# A nanobody against a DUF3168 protein

The target is a DUF3168 domain-containing protein from Amycolatopsis. Its site is a face of β-strands, where hydrophobic side chains lie among threonines and charged residues.

Target sequence: MRFVVELGDLIARHLAAAGVGIYRADAGYAATETGIVFGGLPADPPRALALLLYPLTHDTDADAEYGLRIRFRSAGQDPRDLFDLVDGAFDALAGASEQQLGLGVHLVSRETSNPSGTDQNGRYVHTDTYRIRAHHPTRYRQ

Starting nanobody: EVQLVESGGGLVQAGGSLRLSCVASGITFGDHHSAWYRQPPGNERDWVATIGKDETNYADSVKGRFTVSRDNAKNTLYLQMNSLEPEDTATYYCWDVEYDIWGQGTLVTVSS

In silico complex, binder last:
Amino acid sequence: MRFVVELGDLIARHLAAAGVGIYRADAGYAATETGIVFGGLPADPPRALALLLYPLTHDTDADAEYGLRIRFRSAGQDPRDLFDLVDGAFDALAGASEQQLGLGVHLVSRETSNPSGTDQNGRYVHTDTYRIRAHHPTRYRQ
Amino acid sequence: EVQLVESGGGLVQAGGSLRLSCVASGITFGDHHSAWYRQPPGNERDWVATIGKDETNYADSVKGRFTVSRDNAKNTLYLQMNSLEPEDTATYYCWDVEYDIWGQGTLVTVSS
């Protein structure tokens, strides 16, 4: 079961539908676009969100929690643009549930929001971590 | 400056135990999401365990044998590895999710 892959795809599509950025299967982005990608921040486009899902806890019957790290970068060195990107994602994600995301999601909440230095070109980076609680049934967890 | 340093790896016979340590400097683990990963020879890096504020989670292959913990007074993340199998042979890395930094790794070799 590729639950984490499906959850990541749903989150990226939700962010794109909310106007936070562009999500594309071919990963090609114009320099003027805000790219939604997985993993780490790419060299291009300059303005981007990089999503990473990781397991956080699996200690209840069928309920699991996942961490979602989002690294944000604005195109320039304007901190207001970076903050707008961060807030746009927060507005789209905080308090989201199955009605917004599907896939058994009970709740999405932001746990941390911190500046994270600069990338290799001196562009400011910001990192949020979210907790996602979801029903993820397995063979022994219904 | 900012770094994570793993230690405690080595050669151990199957069925044995090791405790790995990951000491942070320049940052504080605190309640950050942190994890252990491992990279078997010639393979990709695999998730082993995650520790959050008060929660832990484990890959199925290590559940019941490995325990992750954190001592904030020593700014150290631990991985206790019991009942080791040859399949556990790998370089083990610690990762701080929020700072997105990795240690250099510590090699664990489990012989039959």

Numbering is sequential along each chain, and every substitution is in the binder. Both the structures and the direction of each binding change come from computation, unconfirmed by measurement.

At the start, the binder's CDR1 reaches target Tyr54 and Glu111, CDR2 follows target Pro55 to His58, and CDR3 spans target Leu52, Arg69 and Asn114. This design is the first lead, and each variant is compared with the current lead.

## CDR2 and CDR3 across the strands

The first variant combines Gly52Tyr and Glu55His, and predicted affinity decreases. Binder Gly52 has no steady contact, while Glu55 forms a salt bridge with target Arg131. The variant has no reliable pose, so the missing acid and the added bulk are only possible causes.

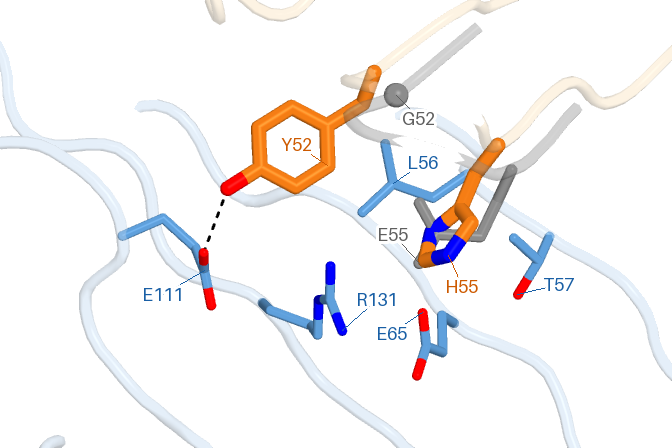
Glu55His and Gly52Tyr near target Leu56, Glu111 and Arg131, with old side chains gray, new ones orange and target residues blue. The close-ups each come from a single predicted structure, whose polar contacts are dashed; the discussion ignores those that don't recur across predictions.

With Gly52Arg and Tyr99Leu, predicted affinity increases, and both are carried forward. Binder Arg52 lies against target Leu56 and pairs with target Glu111, although it nears the like-charged target Arg131, whose bridge to binder Glu55 is lost. Binder Leu99, like the tyrosine, only grazes target Arg71. Either substitution could supply the gain.

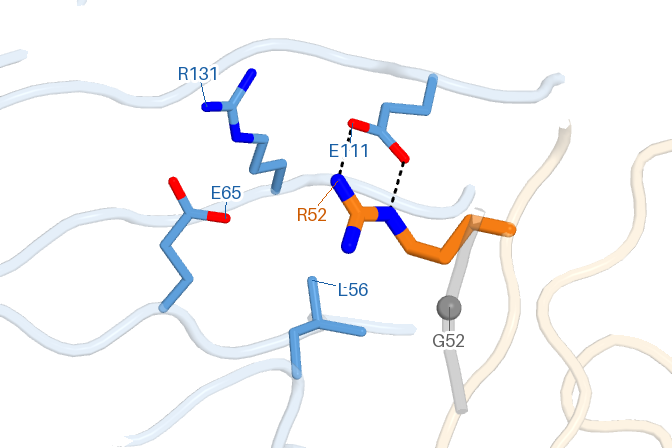
Gly52Arg beside target Leu56, Glu111 and Arg131.

Thr50Ile with Glu98Gln leaves predicted affinity about the same, so the lead stays. Binder Ile50 trades a hydrogen bond to the target Pro55 backbone for packing against target Tyr54. Binder Gln98 keeps the bond to target Thr112 but loses that to Asn114. A charge at 98 may be dispensable, unless the two effects cancel.

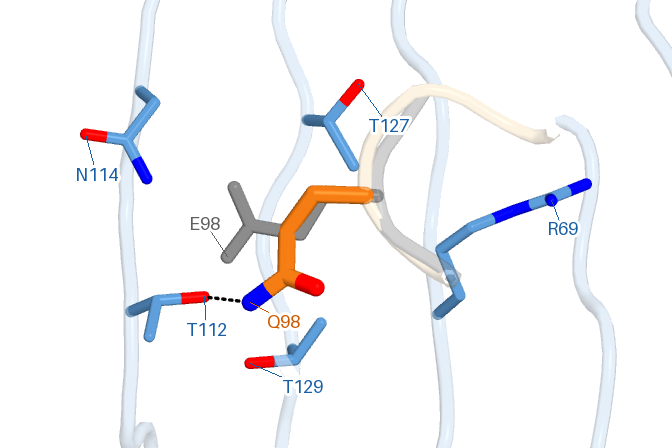
Glu98Gln among target Thr112, Asn114 and Thr127.

Arg52Gly and Trp95Ile together decrease predicted affinity sharply, leaving no dependable pose. Glycine cannot bridge to target Glu111, and isoleucine replaces a broad ring resting on target Leu52 and Tyr54. Since the starting design docks with Gly52, the lost tryptophan is the likelier cause.

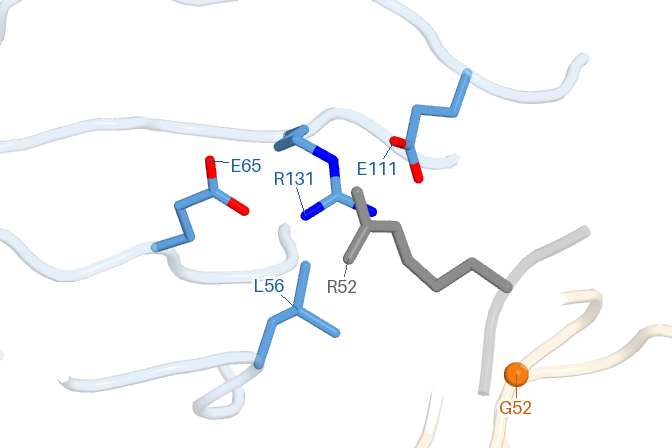
Arg52Gly with target Leu56, Glu111 and Arg131.

## CDR1 and target Tyr54

For His32Gly with His33Tyr, predicted affinity decreases greatly, and the binder's placement is uncertain. In the lead, binder His32 merely brushes target Asn114, whereas His33 hydrogen-bonds to both target Tyr54 and Glu111. A histidine ring offers two nitrogens in a small space, an arrangement tyrosine probably cannot copy.

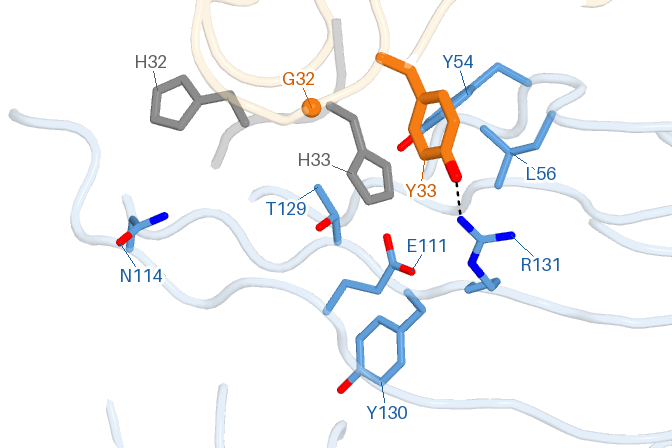
His33Tyr and His32Gly near target Tyr54, Glu111 and Asn114.

## Around target Glu111, Thr112 and Leu56

Arg52Tyr plus Glu98Lys brings a large decrease in predicted affinity, with no trustworthy pose. The pair removes the charge that meets target Glu111 and the carboxylate that bonds to target Thr112 and Asn114. Lysine's side chain cannot accept those hydrogen bonds, and nearby target Arg69 and Arg71 may repel it.

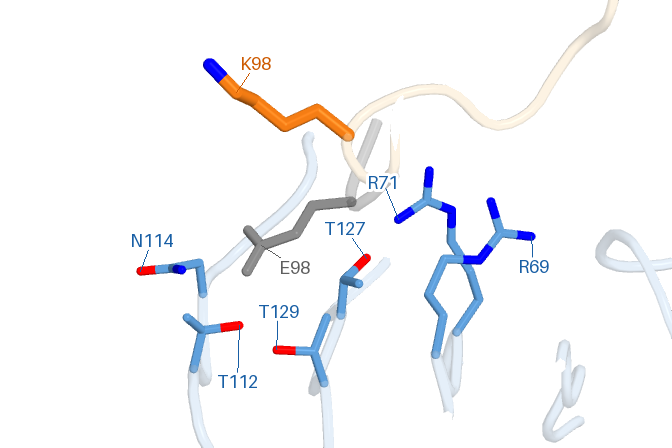
Glu98Lys among target Arg69, Arg71, Thr112 and Asn114.

After Asp31Ser and Arg52Pro, predicted affinity is essentially unchanged, and neither is kept. Binder residue 31 is peripheral in both forms. Proline gives up the salt bridge to target Glu111, but binder Lys53 now meets that glutamate through packing and a backbone hydrogen bond. The arginine therefore appears replaceable.

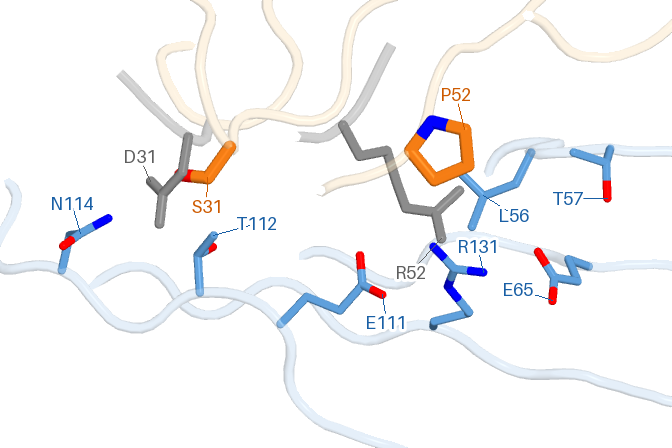
Arg52Pro and Asp31Ser with target Leu56, Glu111 and Thr112.

Arg52Ala with Asn57Gly increases predicted affinity greatly and becomes the current lead. Binder Ala52 only skims target Leu56 and Glu111, and binder Glu55 regains its bridge to target Arg131, plausibly because the arginine at 52 is gone. Binder Gly57 loses the asparagine's packing but bonds backbone to backbone with target Leu56, perhaps letting the chains fit more closely. Binder Leu99 also gains a backbone hydrogen bond to target Arg71.

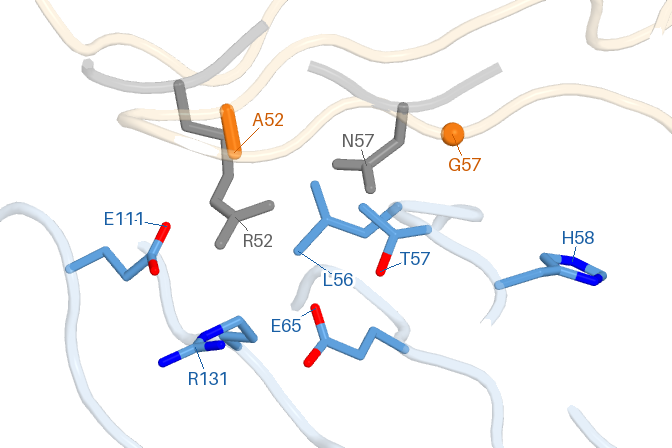
Arg52Ala and Asn57Gly beside target Leu56, Thr57, Glu111 and Arg131.

Gly57Asn and Leu99Tyr restore two starting residues, and predicted affinity decreases steeply. Binder Asn57 again rests on target Leu56 and Thr57, and Tyr99 keeps the backbone bond to target Arg71. The contacts do not explain the loss, but Ala52 alone evidently cannot sustain the lead's advantage.

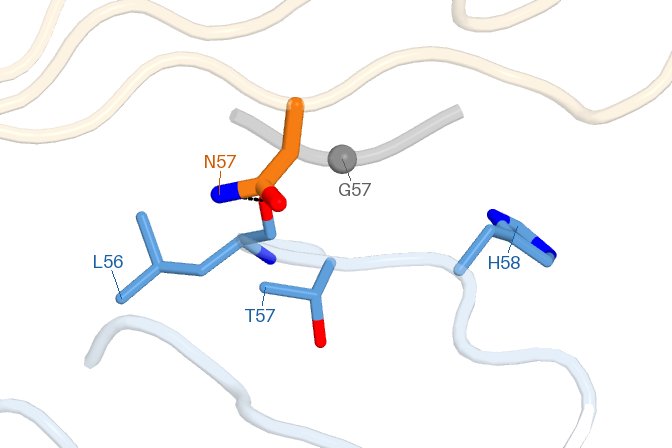
Gly57Asn against target Leu56, Thr57 and His58.

## CDR2 at target Arg131, and the CDR3 contacts

With Glu55Arg and Trp95Phe, predicted affinity decreases. Binder Arg55 bridges to target Glu65 and Glu111 but presses against the positive target Arg131. The smaller binder Phe95 loses the tryptophan's contacts with target Leu52 and Tyr54. Repulsion, lost packing or both may outweigh the new salt bridges.

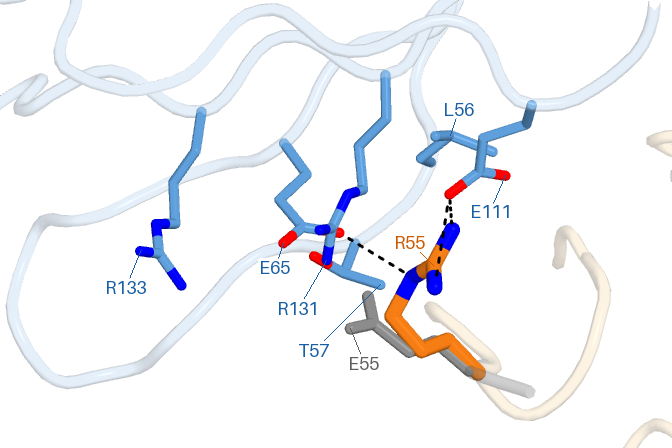
Glu55Arg among target Glu65, Glu111 and Arg131.

Glu55Gln paired with Val97Met decreases predicted affinity strongly, and no clear pose emerges. Neutral glutamine cannot form the salt bridge with target Arg131. Binder Val97 fits against target Tyr54 and Arg69, with a backbone bond to the latter, and a longer methionine might crowd that spot.

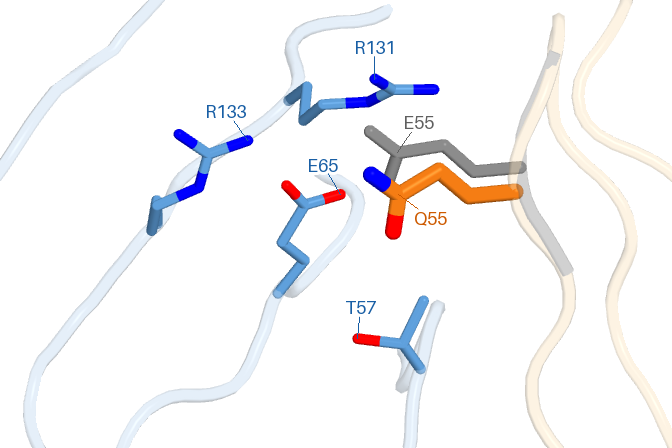
Glu55Gln near target Thr57, Glu65 and Arg131.

Glu55Asp paired with Tyr58Met increases predicted affinity, and both enter the current lead. Binder Asp55 retains the glutamate's packing on target Thr57 and bridge to target Arg131, and remains near the like-charged target Glu65. Binder Met58 lightly touches target His58, whereas the tyrosine has no steady contact. These small differences leave the source of the gain unclear.

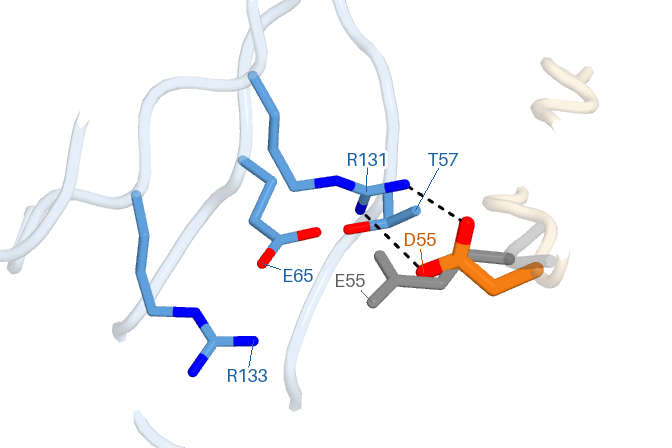
Glu55Asp near target Thr57, Glu65 and Arg131.

Asp55Thr and Glu98Tyr produce a large decrease in predicted affinity. Binder Thr55 still meets target Thr57 but loses the salt bridge. Binder Tyr98 reaches the backbone of target Pro115, giving up the hydrogen bonds to target Thr112 and Asn114. The new contacts seem a poor exchange for these polar interactions.

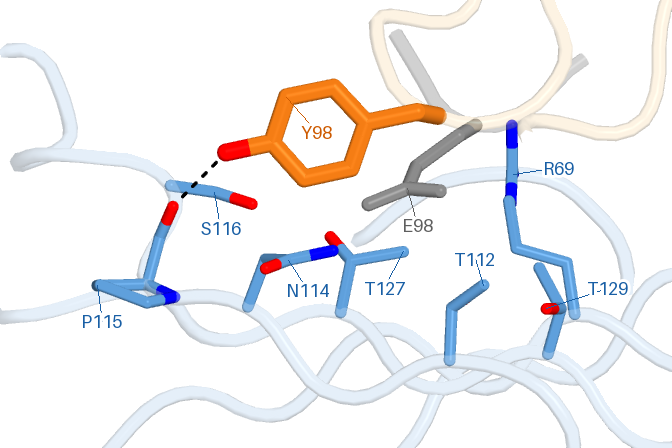
Glu98Tyr with target Thr112, Asn114 and Pro115.

## The target Pro55 strand and Arg71

On making Thr50Ala and Leu99Pro, predicted affinity decreases sharply, and the pose is unresolved. Alanine lacks the hydroxyl that bonds to target Pro55, though the Ile50 variant loses that bond without net cost. Proline restricts the backbone and has no amide hydrogen, so it may disrupt the backbone bonding to target Arg71.

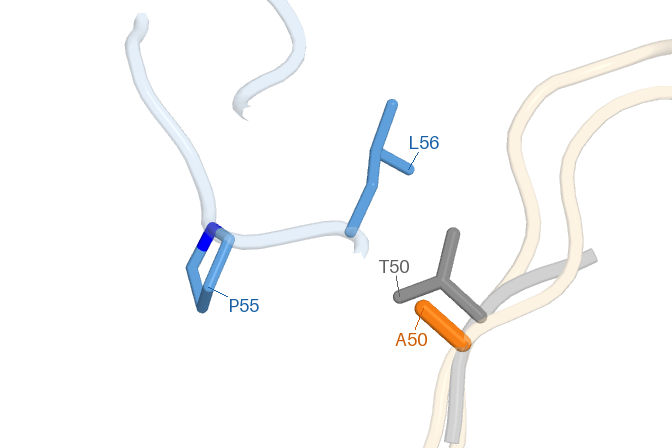
Thr50Ala beside target Pro55 and Leu56.

Gly57Asn and Leu99Tyr, now made in the lead carrying Asp55 and Met58, again decrease predicted affinity greatly. Here binder Gly57 only brushes the target strand, while Asn57 bonds to the target Leu56 backbone and packs against target Thr57. Binder residue 99 keeps its backbone bond. Added contacts thus need not mean higher predicted affinity.

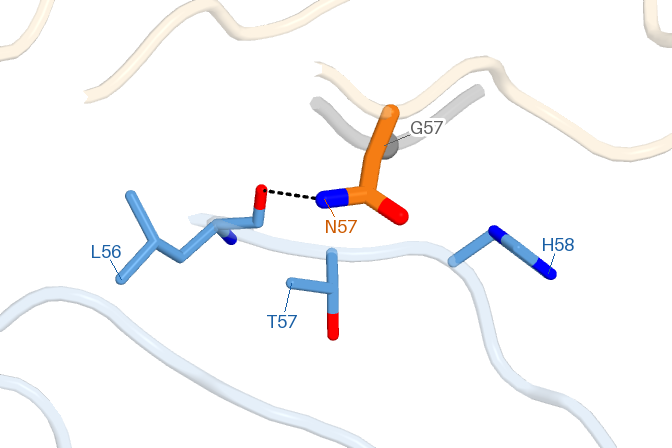
Gly57Asn alongside target Leu56, Thr57 and His58.

With Gly57Ser and Leu99Asp, the decrease in predicted affinity is also large. Binder Ser57 adds bonds to the backbone of target Thr57 and His58. However, binder Asp99 loses the backbone bond to target Arg71, and binder Glu98 loses its bond to target Asn114. A shifted CDR3, or a cost of replacing glycine, could be responsible.

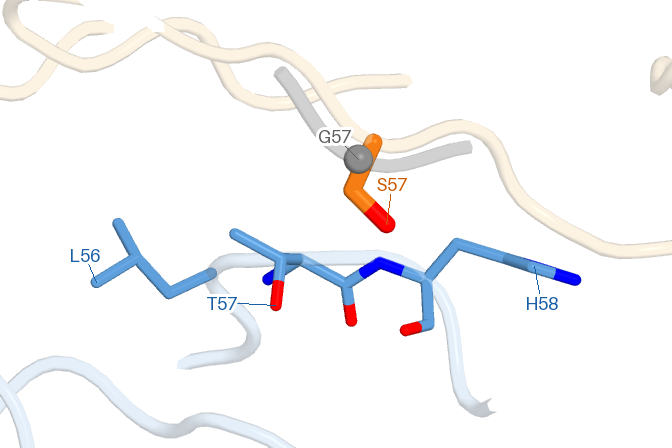
Gly57Ser alongside target Leu56, Thr57 and His58.

## The CDR1 histidines

His32Ser with His33Leu decreases predicted affinity greatly, and the binder cannot be placed with confidence. Leucine might imitate the packing of binder His33 on target Tyr54, Leu56 and Thr129, but not its hydrogen bonds. Since binder His32 makes so little contact, position 33 is the more probable cause.

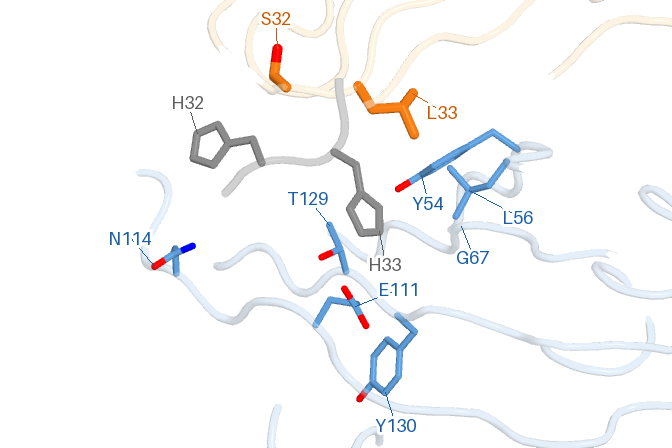
His33Leu and His32Ser near target Tyr54, Leu56, Glu111 and Asn114.

## The whole interface

The best design carries Gly52Ala, Glu55Asp, Asn57Gly, Tyr58Met and Tyr99Leu. Its predicted affinity is far above the start's, and its interface is modelled with confidence.

Final sequence: EVQLVESGGGLVQAGGSLRLSCVASGITFGDHHSAWYRQPPGNERDWVATIAKDDTGMADSVKGRFTVSRDNAKNTLYLQMNSLEPEDTATYYCWDVELDIWGQGTLVTVSS

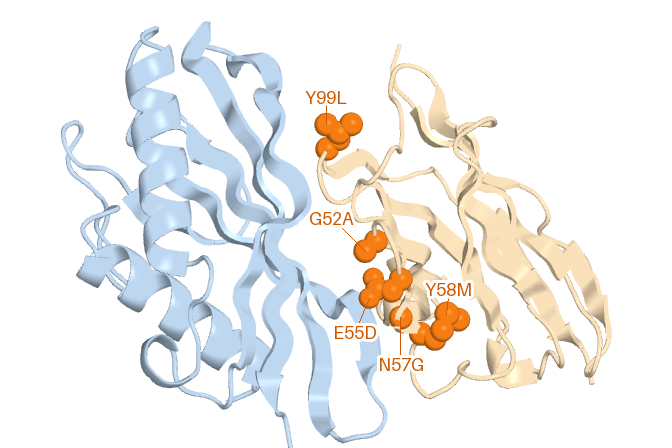
The final complex, with the target pale blue, the binder pale orange and side chains that differ from the start as orange spheres.

Because the substitutions come in pairs, preferences at single positions are inferences. The predictions favor a binder that keeps His33 to bond with target Tyr54 and Glu111, and a large Trp95 and compact Val97 over target Leu52 and Tyr54. They favor an acid at binder position 55 facing target Arg131, and a hydrogen-bond acceptor at 98, glutamate or perhaps glutamine, facing target Thr112. Binder Trp47 and Thr50 on target Pro55, and binder Asp100 on target Arg69, complete the modelled interface.

Around these contacts, the favored binder combines a small alanine at 52, glycine at 57 and leucine at 99, with its backbone bonded to target Arg71. The predictions argue against replacing binder His33, shrinking Trp95, lengthening Val97, removing the acid at 55, adding a side chain back at 57, placing lysine or tyrosine at 98, or placing proline or aspartate at 99.